The starting design is a nanobody (VHH) modelled against a SpoVT-AbrB domain-containing protein from Pseudoalteromonas. Every structure and outcome here is a computational prediction, and none comes from an assay.

Target sequence: MFFKTTVWSSGKPNNITGAGFGIRIPKEIKENIFSEQWGHVLIKTNNHSFKVDITPGFWNKCNELRNPQIGLWLIENKLNHWKSGFPSEVGVEYLGSQDFKLTTI

Starting design: QVQLQESGGGLVQAGGSLRLSCAASGNFSSIIMGGWYRQAPGKEREFVAGIVGESLTNYADSVKGRFTISRDNAKNTVYLQMNSLKPEDTAVYYCAVLARDLSGGGELEEYWGQGTQVTVSS

Here is the predicted structure of the unmutated complex.
């Protein structure tokens, strides 16, 4: 099952290392699909697979998956720059279990 | 076991409208996600529209502004209203639903319909 979401970045992301990038998780996806028992999710792309840790901050306040490997994938696909107020969009496919696939739109 | 039944497909002229329905039956939780996908001959299946929970909707760029996904929880049914249809919308349309199978211990499962043909003539 597929959904669209937006890219998140810190105030000063690193456009070389991918640090300071992530993707937003819609509240409805977090509440209905994510589990508090999860310590991480597995993120897949066409060429890579990597773990993204889920912190207590994710459950309390933040609805973002943050990881430099997400950032590197964004840079590779030229999704790391956008007009203010119009963040880049990405596709996310839920694959079952704790597994998600990132795709370009 | 959960089963999906699509209906409402058919032949329509360009600029016309169709409404697809996807009725879910069986022993399952409320629908967590509903979605419509399509596959044209010789192409991969592609996402068309999705609804998460009650109101979070997403659309493929090619259908945004023309198609509307909705749901009726009392009928366990997901709808796709398709307006301003174009020949490039011609495809088999598949409904998909994410729900918990209450027969097997409440595991989160993805269910698919058999598809309904939509043909848009020029």
């Amino acid at each position: 099952m597929f959904f669209k979401t937006t890219v998140w970045s810190s105030g000063k992301p690193n456009n070389i290392t991918g640090a300071g990038f992530g993707i937003r998780i819609p509240k409805e996806i977090k509440e209905n699909i994510f589990s508090e028992q999860w310590g991480h999710v597995l993120i897949k792309t066409n060429n890579h697979s990597f773990k993204v840790d889920i912190t207590p901050g994710f459950w309390n306040k933040c609805n973002e998956l943050r990881n430099p490997q997400i950032g590197l994938w964004l840079i590779e696909n030229k999704l790391n720059h956008w007009k203010s107020g119009f963040p880049s969009e990405v596709g996310v496919e839920y694959l079952g279990s704790q597994d998600f696939k990132l795709t370009t739109i | 076991q959960v089963q999906l039944q699509e209906s409402g497909g058919g032949l329509v002229q360009a600029g016309g409208s169709l409404r697809l329905s996807c009725a879910a039956s069986g022993n399952f939780s409320s629908i967590i996600m509903g979605g419509w996908y399509r596959q044209a001959p010789g192409k991969e299946r592609e996402f068309v529209a999705g609804i998460v929970g009650e109101s979070l909707t997403n659309y493929a760029d090619s259908v945004k502004g023309r198609f509307t996904i909705s749901r009726d929880n009392a009928k366990n049914t997901v709808y796709l209203q398709m307006n301003s249809l174009k020949p490039e919308d011609t495809a088999v349309y598949y409904c998909a639903v994410l729900a918990r199978d209450l027969s097997g211990g409440g595991e989160l499962e993805e269910y698919w319909g058999q598809g309904t043909q939509v043909t848009v003539s020029s």

Numbering runs sequentially along each chain, without an antibody scheme, and all edits are to the binder.

The binder lies against the target's N-terminal strand. Binder E110, Y37 and N58 hydrogen-bond to the backbone of target M1, F2 and K4, respectively, while binder Y59 and D61 also engage K4. CDR1 places M33 against target M1, I29 and I33. In CDR2, V52 and L56 cover target P26, E28 and I29, and in CDR3, L98 and L108 meet target I33 and Y94. This design is the first template, the best design so far, on which each trial builds.

## Trial 1: position 33

The edit is M to Y at position 33, where methionine touches target M1, I29 and I33. It is predicted to be harmful and is dropped. Tyrosine keeps only M1, and binder A96 and E110 stop packing against that residue. A rigid ring probably fits this space less well than a flexible chain.

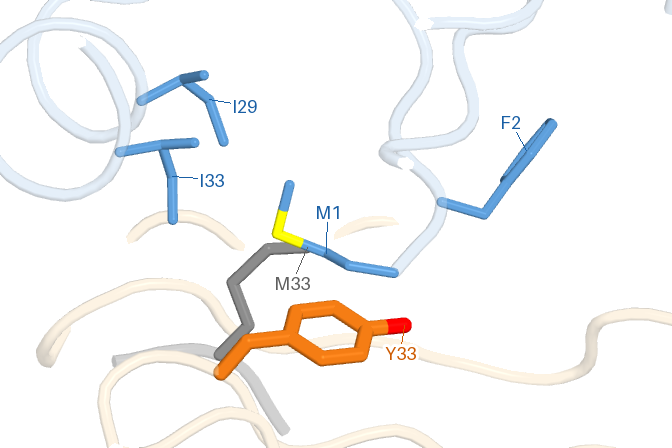
M to Y at position 33 beside target M1, F2, I29 and I33, with the old side chain gray, the new one orange and target residues blue. In every panel, a dashed line is a polar contact in that particular model; only those that persist from model to model count as bonds in the text.

## Trial 2: positions 35 and 52

G to I at position 35 accompanies V to K at position 52. The glycine grazes target M1, and the valine rests on target E28 and I29. The pair is expected to reduce affinity sharply, so the template stands. No reliable pose emerges. Crowding near M1 or a charge beside I29 could be responsible.

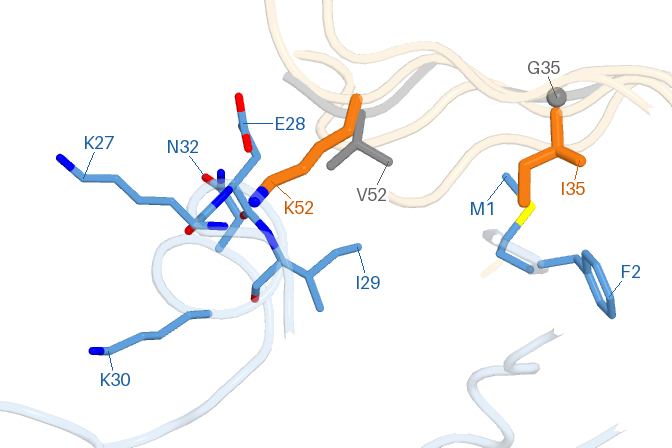
G to I at position 35 and V to K at position 52, overlaid on the template's pose near target M1, E28 and I29.

## Trial 3: positions 34 and 98

The edits are G to L at position 34, at the edge of target M1, and L to E at position 98, against target I33 and Y94. They are predicted to be very harmful and are discarded. The binder cannot be placed confidently. Burying a carboxylate on a hydrophobic patch is costly, though bulk at 34 may also matter.

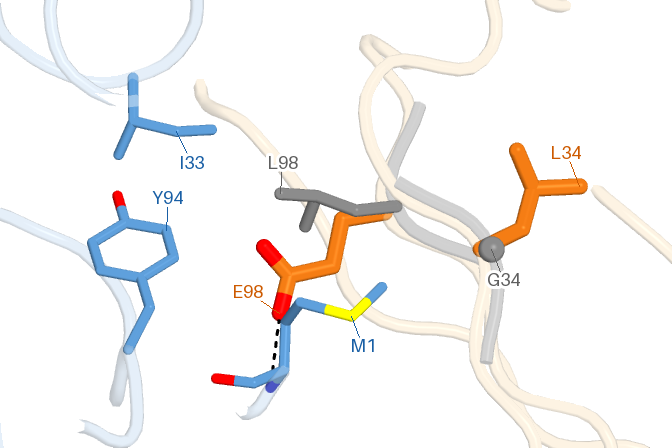
G to L at position 34 and L to E at position 98, with target M1, I33 and Y94.

## Trial 4: position 32

I to V at position 32 shortens a CDR1 side chain lying against target N32. This is expected to enhance affinity, and the variant becomes the template. Valine touches the same residue, so the contacts do not explain the gain.

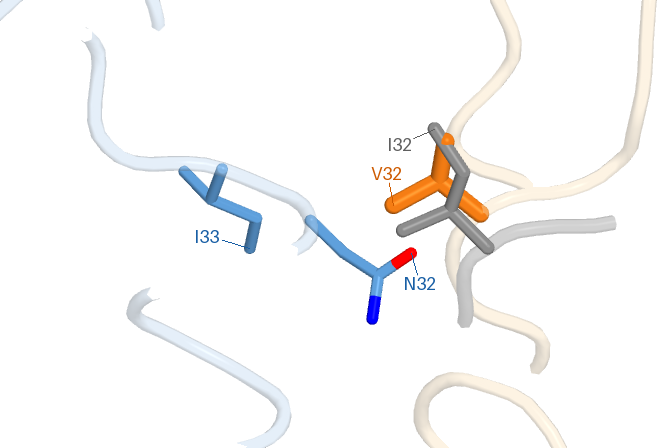
I to V at position 32, with target N32 and I33.

## Trial 5: positions 56 and 58

L to Y at position 56 comes with N to F at position 58. The leucine covers target P26 and E28, and the asparagine bonds to the backbone of target K4. The pair is predicted to be helpful, and both edits are kept.

Y56 retains the leucine's partners, while F58 trades the hydrogen bond for packing against target F2 and F3. Binder V52 gains target N32 and binder L98 gains target M1, though binder M33 loses target F2. Aromatic packing plausibly contributes, but this trial cannot divide the credit.

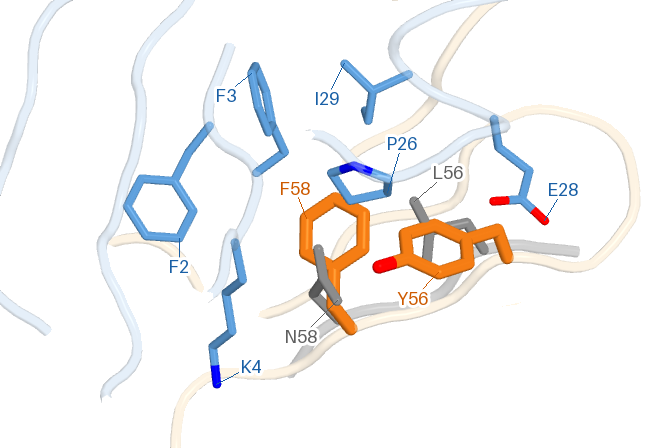
L to Y at position 56 and N to F at position 58, with target F2, F3, P26 and E28.

## Trial 6: positions 53 and 108

G to S at position 53 alters a residue that brushes target N32, and L to M at position 108 alters one against target I33 and Y94. Predicted affinity falls, and neither edit is retained. Serine makes no steady contact and methionine keeps both partners, leaving the cause unclear.

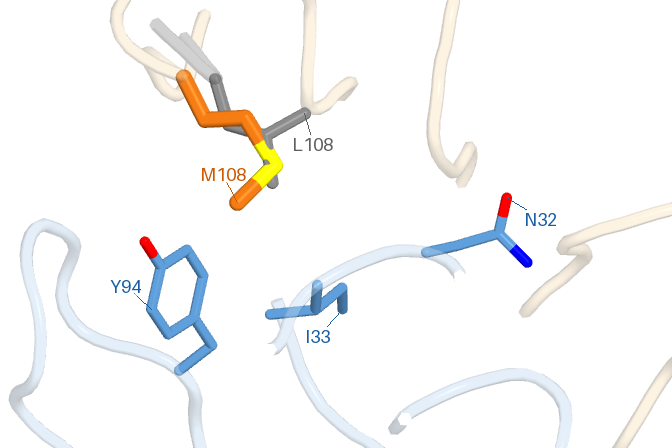
L to M at position 108, with target N32, I33 and Y94.

## Trial 7: positions 56 and 58

Y to D at position 56 and F to W at position 58 replace the rings on target P26 and E28 and on target F2 and F3, respectively. The combination is predicted to be harmful and is set aside.

D56 loses P26 and brings a negative charge close to E28, probably causing repulsion. W58 leaves F2 and touches target F3, K4, P26 and I29. Binder D61 loses its salt bridge to K4, and binder V52 loses target N32. A larger ring can reach more residues without the design improving.

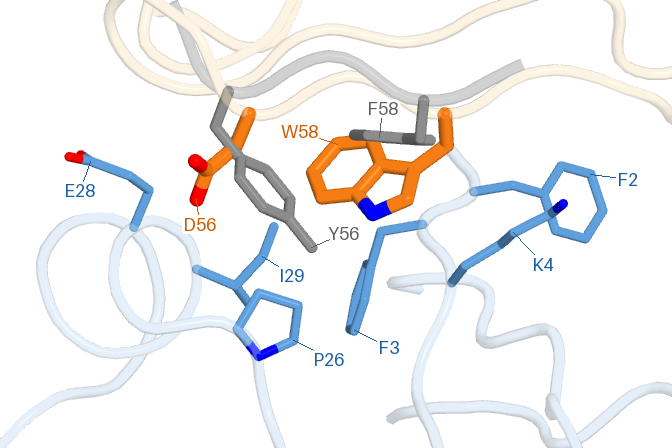
Y to D at position 56 and F to W at position 58, with target F2, F3, K4, P26 and E28.

## Trial 8: position 31

I to L at position 31 changes a CDR1 residue with no lasting target contact. The edit is predicted to be harmless but offers no gain, so the template stays. Leucine also lacks a steady partner, which likely explains the tolerance.

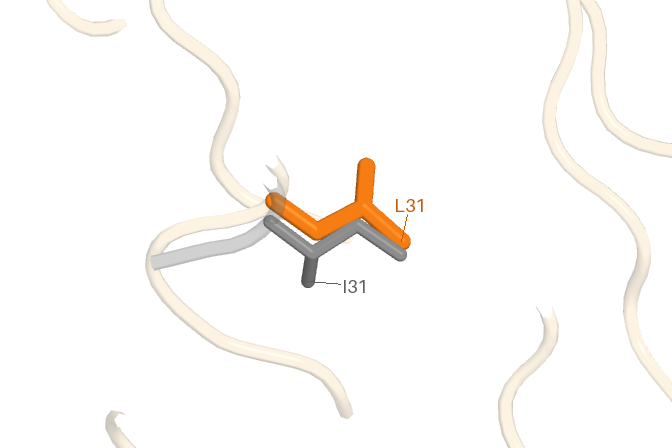
I to L at position 31, with no target residue near enough to draw.

## Trial 9: position 58

F to Y at position 58 adds a hydroxyl to the ring against target F2 and F3. Affinity is expected to stay about level, and F58 remains. Tyrosine preserves the packing and hydrogen-bonds to the backbone of F2. The new bond may only repay the cost of taking the hydroxyl out of water.

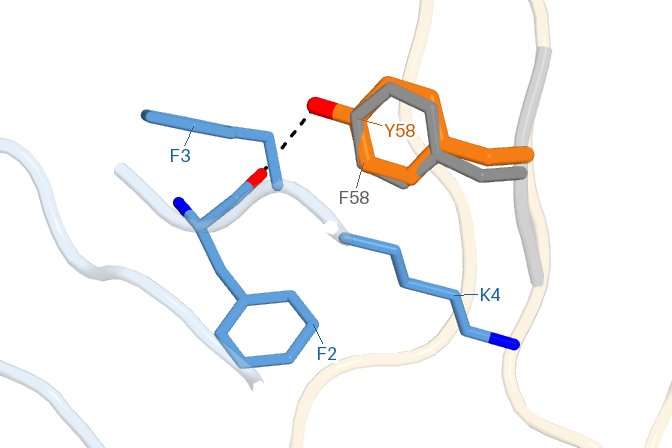
F to Y at position 58, with target F2, F3 and K4.

## Trial 10: positions 35 and 56

G to L at position 35, beside target M1, joins Y to K at position 56, over target P26 and E28. A large loss of affinity is predicted, and both are dropped. The pose is uncertain. As in trial 2, bulk at 35 is a suspect, but so is the accompanying edit.

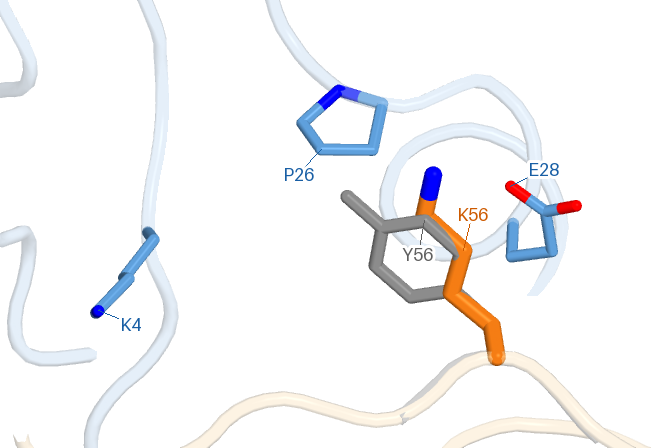
Y to K at position 56, overlaid on the template's pose near target K4, P26 and E28.

## Trial 11: positions 56 and 98

Y to K at position 56, over target P26 and E28, now accompanies L to D at position 98, where leucine touches target M1, I33 and Y94. The pair is predicted to be severely harmful, leaving the template unchanged. No dependable pose is found. Any attraction between lysine and E28 is presumably outweighed by putting charges at two packing positions.

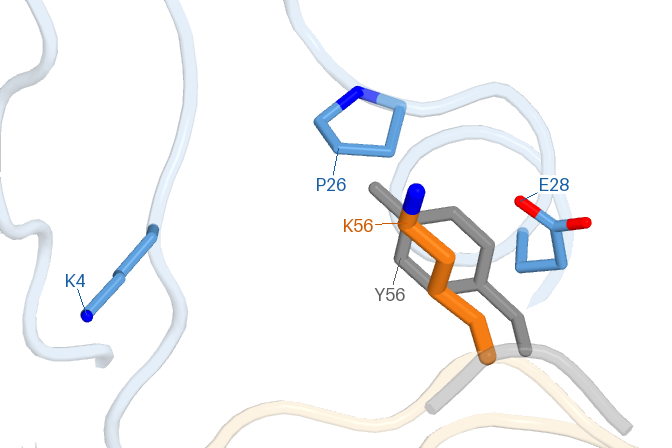
Y to K at position 56, with target K4, P26 and E28.

## Trial 12: position 56

Y to N at position 56 replaces the ring on target P26 and E28 with a small amide. It is expected to reduce affinity and is not adopted. Asparagine scarcely reaches either partner. Binder M33 gains target F2 and F3, but binder V52 and L98 lose target N32 and M1, respectively. This single edit suggests that position 56 needs enough surface to cover the proline.

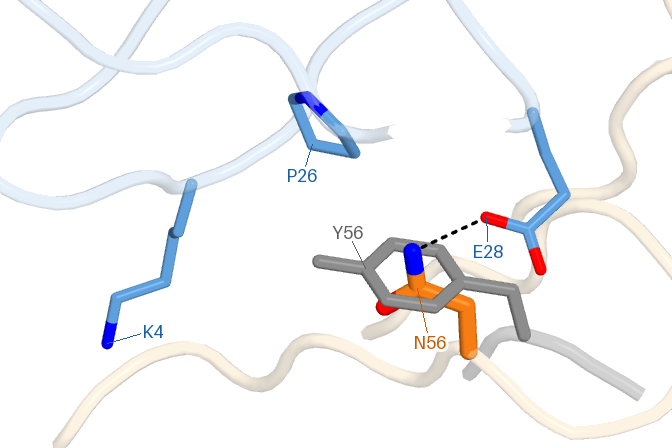
Y to N at position 56, with target K4, P26 and E28.

## Trial 13: positions 54 and 104

E to P at position 54 in CDR2 and G to P at position 104 in CDR3 replace residues without steady target contacts. Together they are expected to enhance affinity, and both enter the template. Neither proline settles against the target, but binder R100 gains a hydrogen bond to the backbone of target N32. Proline restricts backbone motion, so either edit may hold its loop in a useful shape.

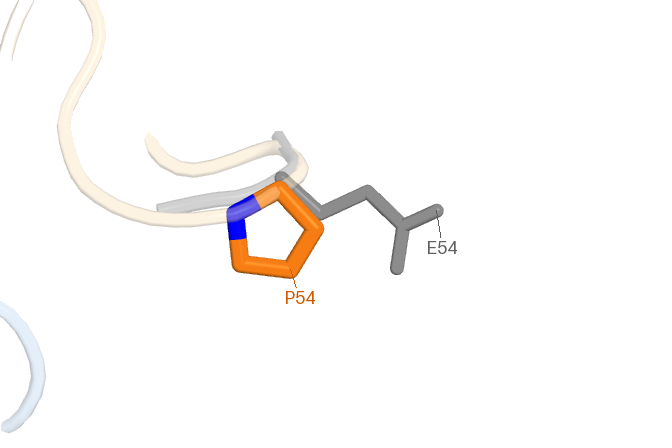
E to P at position 54, with no target residue near enough to draw.

## Trial 14: position 34

G to A at position 34 adds a methyl group where the binder skims target M1. This is predicted to be harmful, and glycine stays. The contacts look unchanged and offer no explanation. The site may need glycine's small size or backbone freedom.

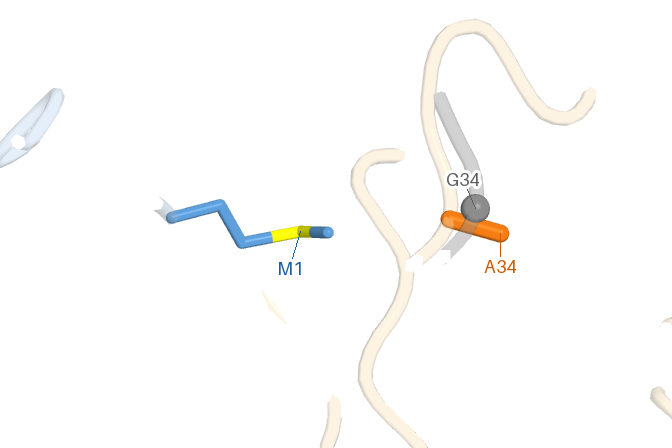
G to A at position 34, with target M1.

## Trial 15: positions 30 and 109

S to R at position 30 and E to L at position 109 change loop residues that lack stable target partners. The pair is predicted to be harmless, with no advantage to carry forward. R30 only brushes target N32 and L109 finds no steady contact, suggesting that both are peripheral.

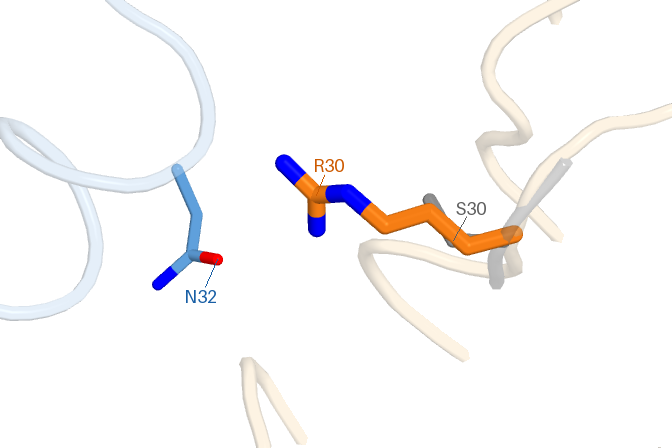
S to R at position 30, with target N32.

## Trial 16: positions 34 and 56

G to P at position 34, bordering target M1, is paired with Y to F at position 56, on target P26 and E28. Affinity is expected to drop steeply, and the template is retained. Both positions keep their contacts, while binder M33 gains target F3 and I29 and binder Y37 gains target M1. These contacts do not explain the loss. Backbone strain from proline would fit trial 14, although the missing hydroxyl cannot be excluded.

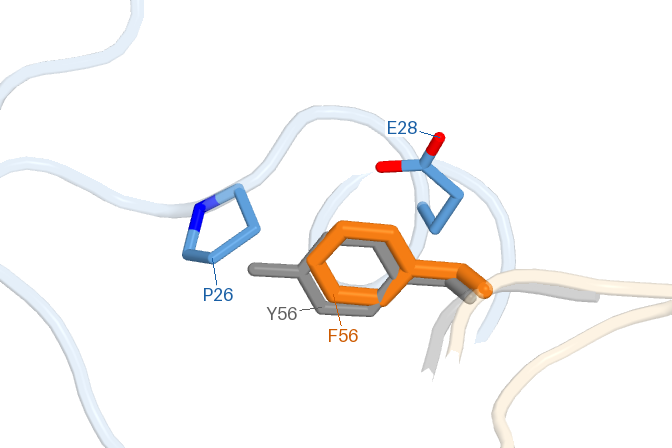
Y to F at position 56, with target P26 and E28.

## Trial 17: positions 98 and 108

L to W at position 98 and L to A at position 108 resize both leucines on target I33 and Y94. The edits are predicted to be highly harmful and are discarded. With no trustworthy pose, the reason is tentative: tryptophan may crowd the patch, or alanine may leave it uncovered.

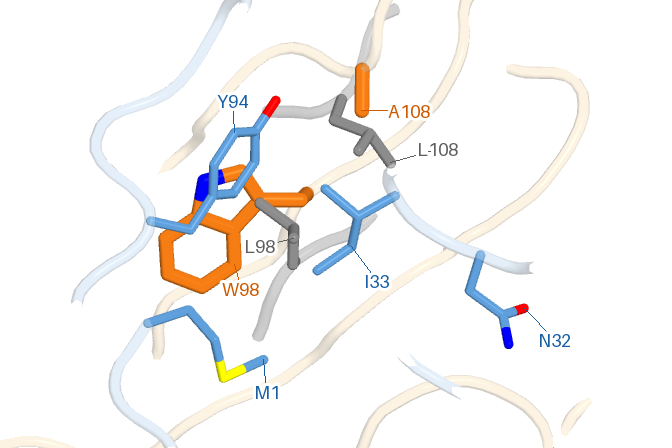
L to W at position 98 and L to A at position 108, with target M1, I33 and Y94.

## Trial 18: positions 53 and 98

G to S at position 53, near target N32, comes with L to T at position 98, against target I33 and Y94. They are expected to reduce affinity greatly, and neither is kept. S53 grazes target E28, while T98 loses Y94 and only skims target M1 and I33. Binder A96 loses M1, though binder M33 gains target F3. Threonine is probably too short and polar, but serine may contribute too.

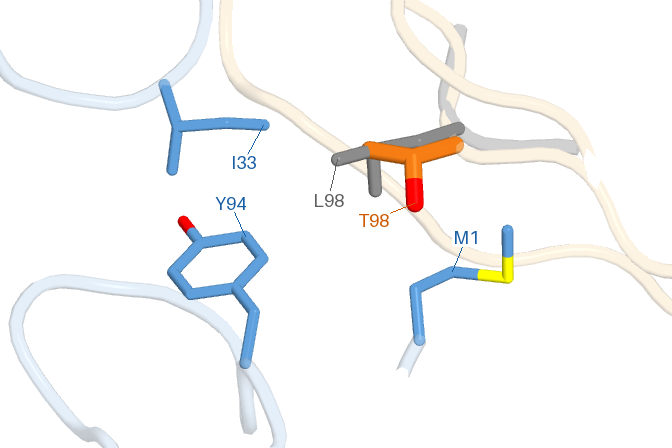
L to T at position 98, with target M1, I33 and Y94.

## Trial 19: positions 59 and 100

The edits are Y to E at position 59, whose backbone bonds to target K4, and R to S at position 100, which bonds to the backbone of target N32. They are predicted to be harmful and are dropped. E59 keeps its backbone bond, whereas S100 loses contact. The missing bond may matter, as may the new charge at 59.

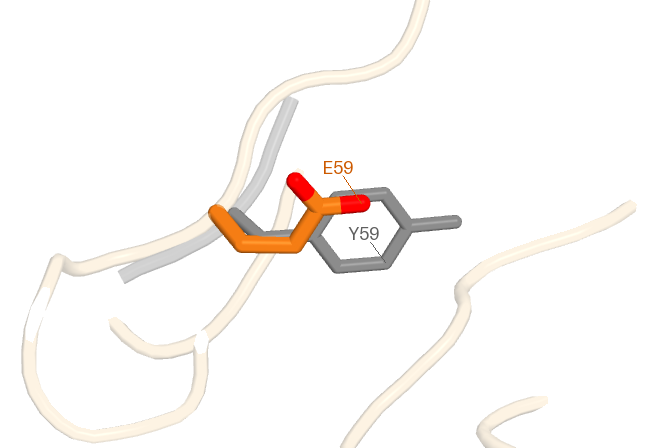
Y to E at position 59, with no target residue near enough to draw.

## What the predictions favor

The best design is the template from trial 13, carrying V32, P54, Y56, F58 and P104. Its predicted binding is far better than that of the starting design, and its interface is modelled confidently.

Final design: QVQLQESGGGLVQAGGSLRLSCAASGNFSSIVMGGWYRQAPGKEREFVAGIVGPSYTFYADSVKGRFTISRDNAKNTVYLQMNSLKPEDTAVYYCAVLARDLSPGGELEEYWGQGTQVTVSS

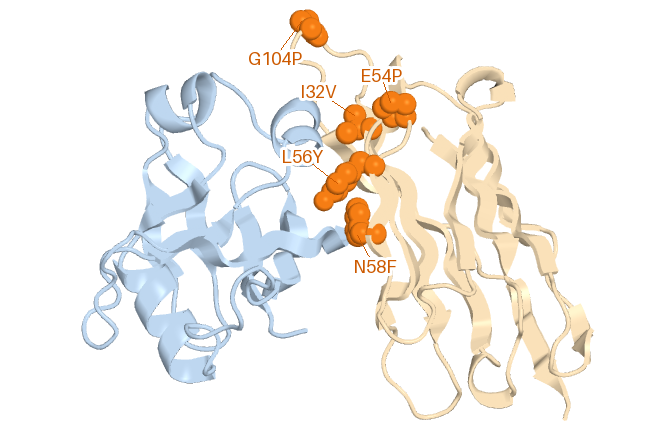
The whole final complex, with the target pale blue, the binder pale orange and side chains that differ from the start as orange spheres.

Along the target's first strand, the predictions favor aromatic packing supported by polar bonds. Binder Y37, F47 and either F or Y at 58 gather around target F2. Binder M33, A96 and E110 meet target M1, and binder Y59 and D61 hold target K4.

Around the target's helix, they favor compact valines at binder 32 and 52, a broad side chain such as tyrosine at 56, and leucines at 98 and 108 over target I33 and Y94. The proline pair is worth keeping, along with binder R100 and its bond to target N32.

The predictions argue against replacing binder G34, putting tyrosine at 33 or using a small polar residue at 56. Less directly, because the evidence comes from paired edits, they also disfavor bulk at 35, charge at 52, 56 or 98, and large size changes in the leucine pair.